Edits to a minibinder against a winged helix-turn-helix regulator

The target is a winged helix-turn-helix transcriptional regulator from Alphaproteobacteria.

Target sequence: MSDKPSASAIDAWSRLVRAEQALLSRVEDDLKREGLPPLAWYDMLYELDQAPEGMLRQAAVQEHMLLAQYNLCRLVDRLEREGLVERRTCPEDARSNVLIITEAGRKLRARMWPAYGRAIEAHLGRRLSREDAERLAAILGKLLPSKPEE

Starting binder sequence: MSAREVARRIVEELRRELRRAGVPSELIEEIARELEEAFLAGSFAEFLDALNRVWRRVRRRFPDDPEILRVVYRQLSRFWHEFLKFYERRLRRR

A model of the two together, with the target as the first chain:
């Protein structure tokens, strides 16, 4: 058994890391150009908007979000300050924060989606045929953790 | 009405509505069992987590069926509100 990676594994690794960074950067630039908040705001608001009653425990939001957050608490503080999210502690578990999307948060998420969707299409969708996009999603799926409920 | 009786009533309504919307029976029973168990456990965090696990599973299974999604979302919302009534009553008795 060899501990050395193949040349193809190294190449795939390098391209994956570079593509992810480039695509996210381009999407962020598109949002910024339209005067919209960073993608991380959309990411949190989307997860809350999709949740029953617009409500998730803070730990669950971290787990569901597309983007890893270095400082989730700082993001939550900012969204709360902007009136987009409310925060409550569980009545009998003060360590558990519950996040709740506001009507303003739902409106901002909805307002951001057209620009975000255009950015996805421009930077990924138009660059790949439908067949290639499906192949890529399948290949990347092999690298992601299995979902317990499938 | 006791928590057990309320949970049973809500789960029966959930079964009926999801069946009518076309959700497969096996999935309905998995959802009903998970939510009923979490409801009766009485933990705020556990019930909220169970609701959201169920919701994510349904969204993954029926991404292109807005009618199923709307029906399931409504039932989860009703279940949540009934849970809050019992949970808040327990807090006041302490």
């Amino acid at each position: 058994m060899s501990d050395k990676p193949s040349a193809s594994a190294i190449d795939a690794w390098s391209r994956l890391v570079r593509a992810e960074q480039a695509l996210l950067s381009r999407v962020e630039d598109d949002l910024k150009r339209e005067g919209l908040p960073p993608l991380a705001w959309y990411d949190m608001l989307y997860e809350l908007d999709q949740a029953p009653e617009g409500m998730l425990r803070q730990a669950a939001v971290q787990e569901h979000m597309l983007l890893a957050q270095y400082n989730l608490c700082r993001l939550v503080d900012r969204l709360e300050r902007e009136g987009l999210v409310e925060r409550r502690t569980c009545p009998e578990d003060a360590r558990s924060n519950v996040l709740i999307i506001t009507e303003a948060g739902r409106k901002l998420r909805a307002r951001m989606w057209p620009a975000y969707g255009r950015a996805i299409e421009a930077h990924l969708g138009r660059r790949l045929s439908r067949e290639d996009a499906e192949r890529l999603a399948a290949i990347l799926g092999k690298l992601l953790p299995s979902k317990p409920e499938e | 009405m006791s928590a057990r009786e309320v949970a049973r009533r809500i789960v029966e309504e959930l079964r009926r509505e999801l069946r009518r919307a076309g959700v497969p029976s096996e999935l309905i029973e998995e959802i009903a069992r998970e939510l009923e168990e979490a409801f009766l456990a009485g933990s705020f965090a556990e019930f909220l987590d169970a609701l959201n696990r169920v919701w994510r599973r349904v969204r993954r299974r029926f991404p292109d069926d807005p009618e199923i999604l709307r029906v399931v979302y409504r039932q989860l919302s009703r279940f949540w509100h009934e849970f809050l009534k019992f949970y808040e009553r327990r807090l006041r008795r302490r």

Every structure here is computed, and every binding outcome is inferred from those structures without any measurement.

The first mutant changes binder Arg56 to His, Arg59 to Asp and Leu91 to Met. Arg56 forms a salt bridge with target Glu47 and rests on His64, Arg59 hydrogen bonds to target Tyr46, and Leu91 lies against target Pro91. In this mutant, the predicted hold on the target is much weaker, and no reliable pose emerges. Losing the arginines' polar contacts may be responsible, but the edits cannot be separated. The starting sequence remains the working design.

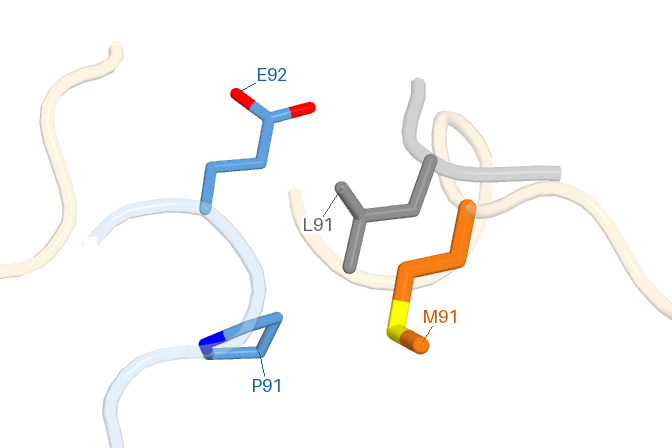
Leu91 to Met is overlaid on the starting pose near target Pro91 and Glu92, with the old side chain gray, the new one orange and target residues blue. Throughout, dashed lines are the polar contacts of just the one model drawn; the discussion ignores those that don't recur across predictions.

The next mutant changes only Tyr87 to Arg, replacing a binder ring that sits against target Pro91. The computed binding call is a large loss, and the edit is dropped. Arg87 makes a salt bridge with target Glu92, but an exposed charge pair is probably a poor substitute for an aromatic ring on proline.

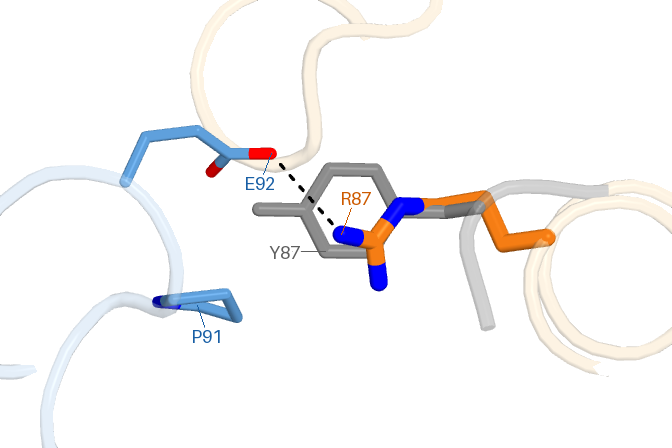
Tyr87 to Arg is shown beside target Pro91 and Glu92.

Another mutant combines Asn52 to Ile, Tyr73 to Trp and Tyr87 to Phe. Asn52 hydrogen bonds to the backbone of target Met55 and touches Leu56, Tyr73 bonds to the backbone of target Ala51 and Glu53 while covering Pro52, and Tyr87 meets target Pro91. Following these edits, predicted binding is greatly reduced, and none is kept. The binder cannot be placed with confidence. Each edit removes or alters a hydrogen-bonding group, but which matters is unclear.

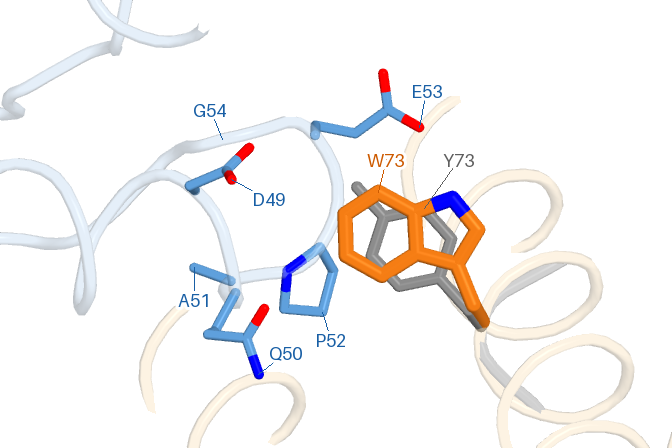
Tyr73 to Trp is overlaid on the starting pose near target Ala51, Pro52 and Glu53.

Ala45 to Val is paired with Asn52 to Ser. Ala45 touches target Arg57, while Asn52 contacts target Met55 and Leu56. The pair seems to hurt modelled binding badly and is discarded. There is no dependable pose to inspect. Branched valine may crowd target Arg57, although the serine could also contribute.

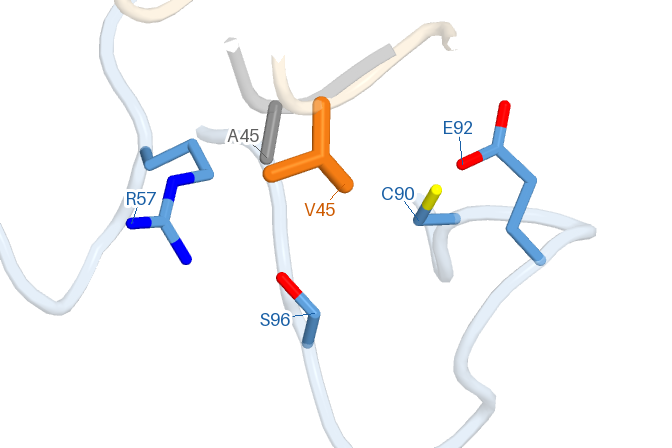
Ala45 to Val is shown with target Arg57, Cys90 and Ser96.

Ala45 to Phe, on its own, puts a large ring in place of the methyl group that touches target Arg57. The binder's predicted hold is weaker, so alanine stays. Phe45 still touches target Arg57 and also reaches Cys90 and Ser96. The added contacts bring no benefit, perhaps because bulk here keeps the binder's third helix from seating closely.

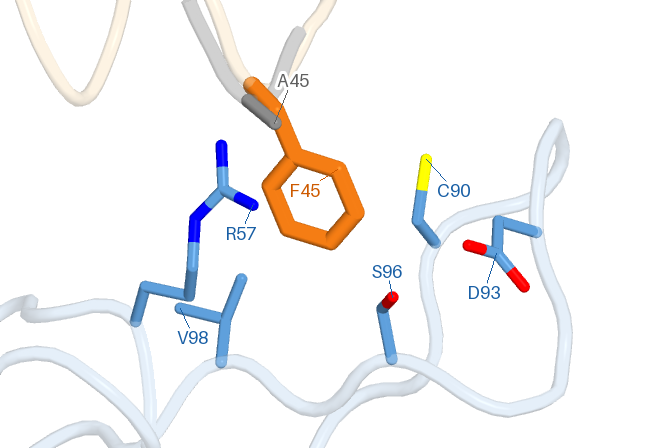
Ala45 to Phe appears among target Arg57, Cys90 and Ser96.

Ala45 to Gly comes with Leu51 to Met. Ala45 rests on target Arg57, and Leu51 only grazes target Pro52. The predicted binding call is a gain, and this mutant becomes the working design. The Gly45 backbone hydrogen bonds to target Arg57, and Met51 settles against target Pro52. Glycine may allow a closer approach while the longer methionine fills a gap, though neither edit is tested alone.

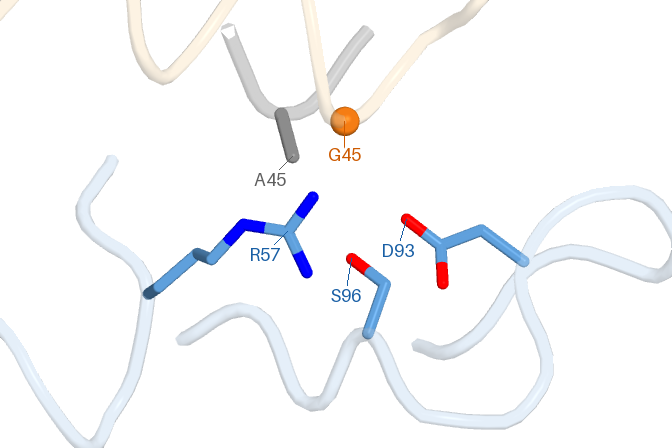
Ala45 to Gly is shown near target Arg57, Asp93 and Ser96.

Phe44 to Tyr adds a hydroxyl to a ring that, in the working design, only brushes target Met55 and Val98. Following this edit, computed binding is essentially unaltered, and phenylalanine is retained. Tyr44 lies against target Pro91 and Val98. Binder Ser43 gains a hydrogen bond to target Glu92 as binder Tyr87 loses one, so the changes may cancel.

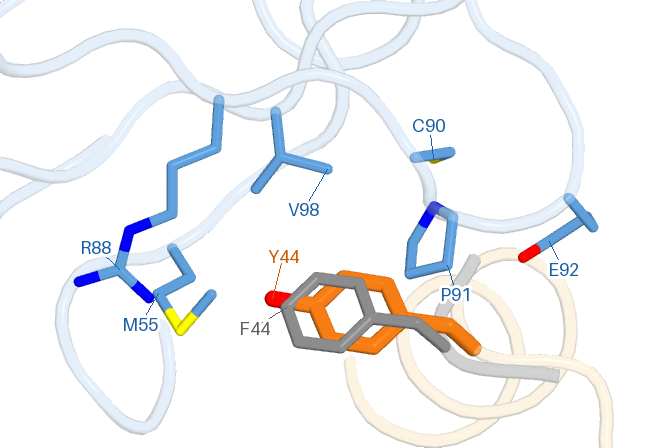
Phe44 to Tyr is shown with target Met55, Pro91, Glu92 and Val98.

The following mutant joins Phe44 to Tyr with Leu48 to Asn and Met51 to Gly. Leu48 sits on target Met55 and Val98, which Phe44 lightly touches, and Met51 covers target Pro52. The combination seems to hurt predicted binding severely and is not kept. No convincing pose is found. Since the tyrosine alone is about neutral, the likely cause is lost nonpolar packing at binder position 48, 51 or both.

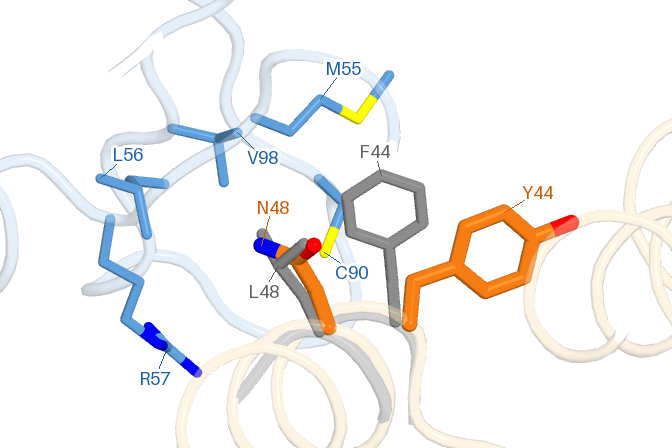
Phe44 to Tyr and Leu48 to Asn are overlaid on the working design's pose near target Met55, Leu56 and Val98.

Leu48 to Val shortens the side chain lying on target Met55 and Val98. In this mutant, the modelled hold on the target is stronger, and the edit is carried forward. Val48 keeps both contacts and adds target Leu56, while binder Phe44 now reaches target Arg88. A compact side chain that stays nonpolar probably fits this strand surface more snugly.

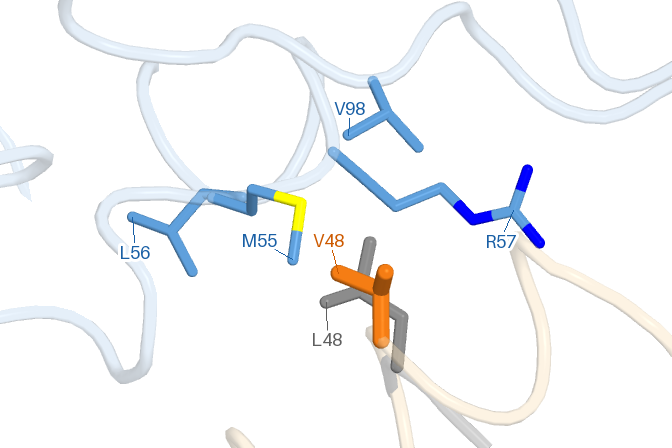
Leu48 to Val is shown against target Met55, Leu56 and Val98.

The next mutant changes Asn52 to Ala, Trp55 to Asn, Ser77 to His and Trp80 to Tyr. Asn52 bonds to the backbone of target Met55 and touches Leu56, and Trp55 bonds to the backbone of target Gln50 and touches Pro52. Ser77 hydrogen bonds to target Glu53, and Trp80 lies across target Glu53 and Met55. The computed call is a gain, and all four edits enter the working design.

Asn55 and Tyr80 preserve the tryptophans' contacts with less bulk, and His77 both bonds to and rests on target Glu53. Ala52 gives up its position's hydrogen bond and only skims the target. Elsewhere, binder Phe44 reaches target Pro91, binder Tyr73 bonds to the backbone of target Gln50, and binder Tyr87 loses its bond to target Glu92. A closer fit around the target's Pro52 loop is plausible, but no single edit can take the credit.

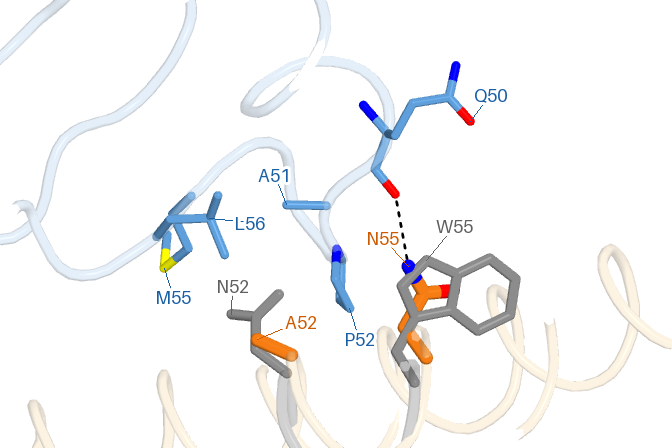
Trp55 to Asn and Asn52 to Ala appear beside target Gln50, Pro52, Met55 and Leu56.

Asp49 to Glu is combined with Arg90 to Pro. Asp49 lies against target Arg57 in a salt bridge, while Arg90 scarcely meets target Pro91. Following these edits, expected binding is sharply reduced, and both are dropped. The pose is too uncertain to read. The longer acid may misalign the salt bridge, or proline may distort the binder's tail.

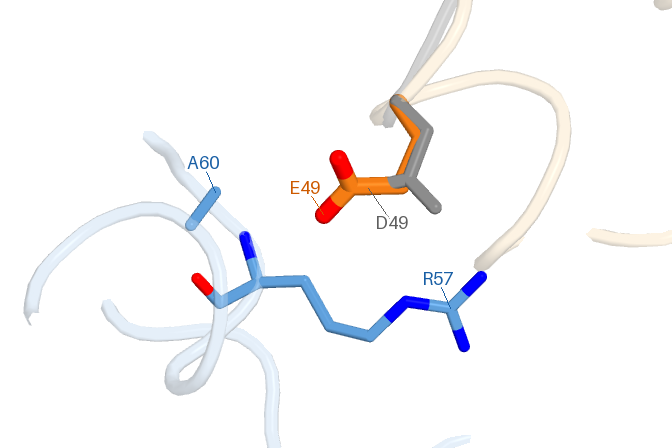
Asp49 to Glu is overlaid on the working design's pose near target Arg57 and Ala60.

Met51 to Arg and Tyr80 to His replace a side chain on target Pro52 and a ring on target Glu53 and Met55. The change seems to hurt predicted binding and is left behind. Both new residues keep the same partners, while binder Phe44 moves from target Pro91 to Met55. The contacts do little to explain the loss, though more polar side chains may suit these surfaces less well.

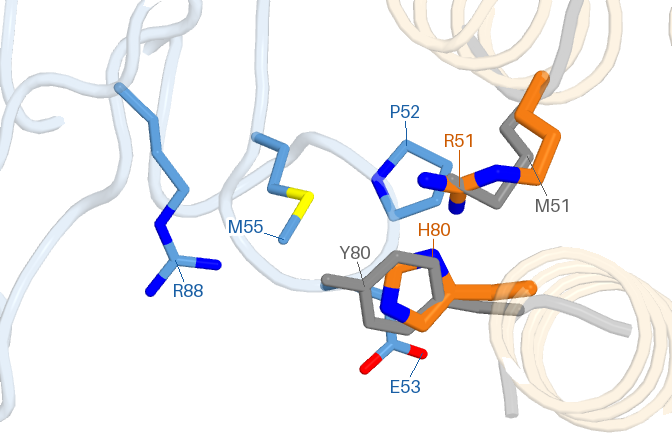
Tyr80 to His and Met51 to Arg are shown with target Pro52, Glu53 and Met55.

Another mutant carries Phe44 to Ile, Leu76 to Lys, Arg90 to Gln and Leu91 to Ala. Phe44 nestles among target Arg88, Cys90, Pro91 and Val98, and Leu76 touches target Pro52. Leu91 and, faintly, Arg90 meet target Pro91. The predicted hold is far weaker, so the working design stands. No trustworthy pose results. Removing the ring and putting a charge against target Pro52 are both plausible causes.

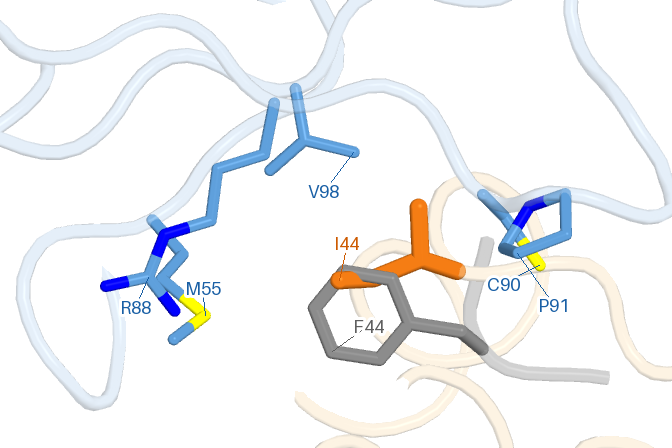
Phe44 to Ile is shown among target Arg88, Cys90, Pro91 and Val98.

Phe44 to Leu comes with Met51 to Tyr, Ala52 to Phe and Tyr80 to Trp. Phe44 occupies the patch around target Cys90, Met51 covers target Pro52, Ala52 grazes target Pro52 and Leu56, and Tyr80 rests on target Glu53 and Met55. The computed call is a large loss, and the set is discarded. The binder has no well-defined placement. Three enlarged side chains may overcrowd the target's Pro52 loop, although the leucine may also play a part.

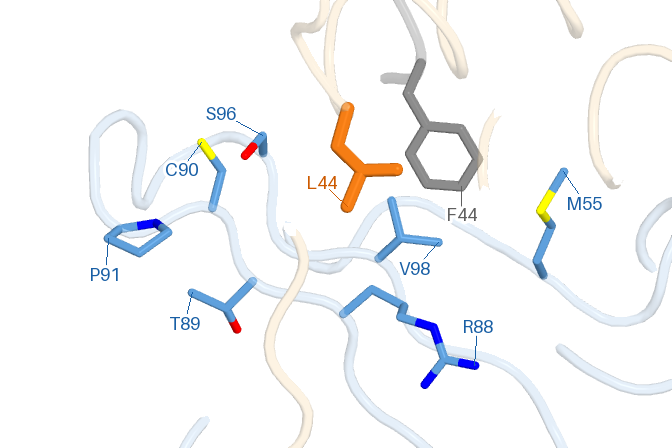
Phe44 to Leu appears near target Arg88, Cys90, Pro91 and Val98.

The next edits are Ile10 to Leu, Arg59 to Lys and Glu88 to Asn. Arg59 hydrogen bonds to target Gln50, while Ile10 and Glu88 make no lasting contact with the target. Following these edits, predicted binding is enhanced, and the mutant becomes the working design. Lys59 lies along target Gln50 and bonds to both its side chain and backbone. Asn88 just brushes target Glu92, and Leu10 still has no steady partner.

The pose also shifts. Binder Phe44 leaves target Arg88, Pro91 and Val98 for Ser96, and binder Arg89 comes onto target Cys90 and Glu92. The gain may reflect the fuller grip on target Gln50, the new seating or both.

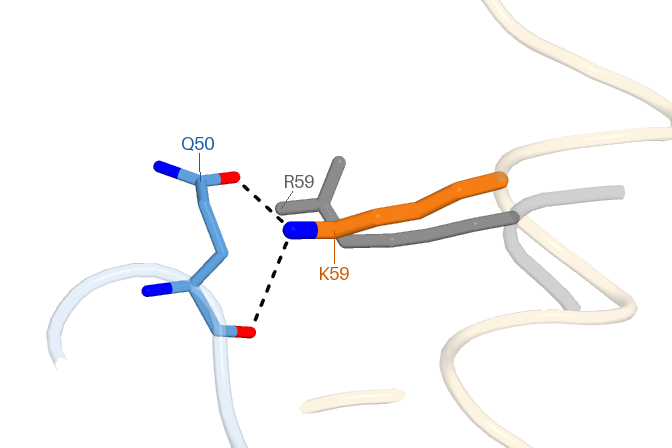
Arg59 to Lys is shown beside target Gln50.

Arg89 to Lys and Arg92 to Leu alter the binder's tail. Arg89 lies on target Cys90 and Glu92, while Arg92 makes a backbone-to-backbone hydrogen bond with target Thr89 and touches Pro91. The pair seems to hurt modelled binding and is not adopted. Neither replacement keeps a stable contact. Binder Leu91 and Phe44 both lose target Cys90, and Phe44 trades target Ser96 for Val98. One or both arginines probably help hold the tail in place.

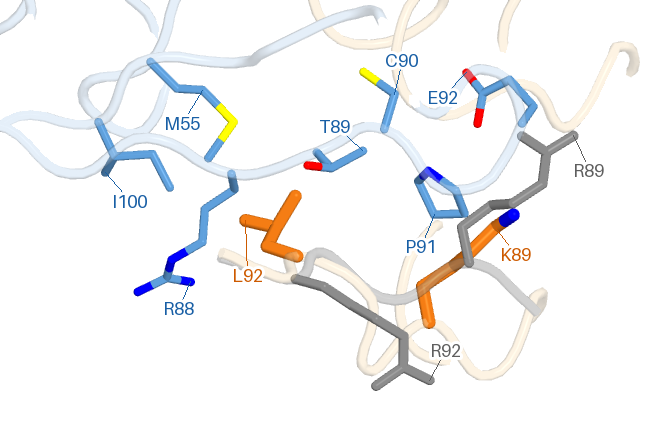
Arg92 to Leu and Arg89 to Lys are shown along target Thr89, Cys90, Pro91 and Glu92.

Binder Arg57 to Ala is paired with Arg93 to Lys. Binder Arg57 rests on target Glu150 and bonds to its backbone, and Arg93 forms a salt bridge with target Glu86, close to the like charge of target Arg88. The predicted hold is weaker, so both arginines stay. Ala57 makes no lasting contact, and Lys93 only grazes target Arg87 and Arg88. Binder Arg89 gains a salt bridge with target Glu92, but it and Leu91 come off target Cys90. The lost anchors apparently outweigh the new charge pair.

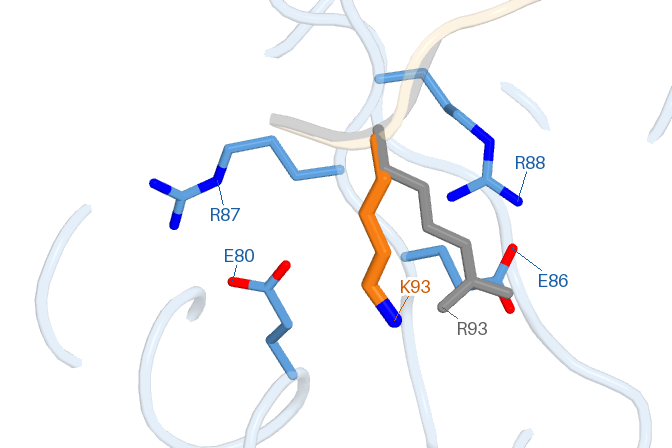
Arg93 to Lys is shown near target Glu86, Arg87 and Arg88.

A further mutant changes binder Phe44 to Leu, Arg57 to Lys and Tyr80 to His. Phe44 touches target Cys90, Asp93 and Ser96, with a backbone hydrogen bond to Asp93. Binder Arg57 holds target Glu150, and Tyr80 covers target Glu53 and Met55. The computed call is a loss, and the working design is kept. Leu44 contacts target Arg88, Cys90 and Val98, Lys57 hardly reaches target Glu150, and His80 adds a hydrogen bond to target Glu53. Binder Tyr73 also loses target Gln50. The lost contacts may explain the result, but the edits' shares are unknown.

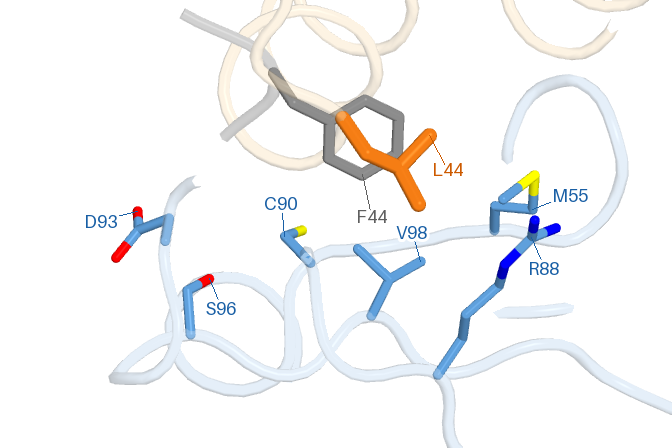
Phe44 to Leu is shown with target Arg88, Cys90, Asp93, Ser96 and Val98.

The best design overall is the working design reached with Ile10 to Leu, Arg59 to Lys and Glu88 to Asn. It also carries Gly45, Val48, Met51, Ala52, Asn55, His77 and Tyr80. It is predicted to bind far better than the start, with a confidently modelled interface.

Final binder sequence: MSAREVARRLVEELRRELRRAGVPSELIEEIARELEEAFLAGSFGEFVDAMARVNRRVKRRFPDDPEILRVVYRQLHRFYHEFLKFYNRRLRRR

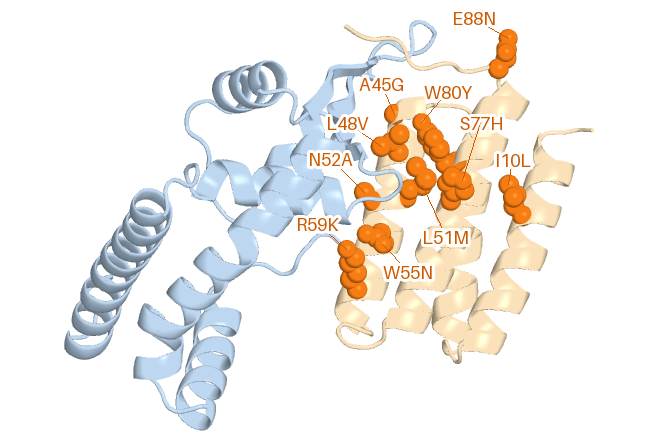
The whole final complex shows the target in pale blue and the binder in pale orange, with side chains that differ from the start as orange spheres.

The predictions favor a binder whose third helix sits close to the target's strands. That means an aromatic ring at binder position 44, minimal bulk at 45, a compact nonpolar residue at 48 against target Met55 and Leu56, and aspartate at 49 opposite target Arg57. Around target Gln50 through Met55, they favor nonpolar binder Met51 and Leu76, hydrogen bonds from binder Asn55, Lys59, Tyr73 and His77, and tyrosine at 80. Binder arginines at 57 and 60 engage target Glu150, while those at 89, 92 and 93 help lay the tail along target Glu86 through Glu92.

The predictions disfavor bulk at binder position 45, polar replacements at 48, charged side chains against target Pro52, crowding around that loop, and swapping out the anchoring arginines. Apart from the preferences at 44, 45 and 48, which single edits partly support, this advice rests on grouped edits and modelled contacts, so it is firmer for each patch than for any one residue.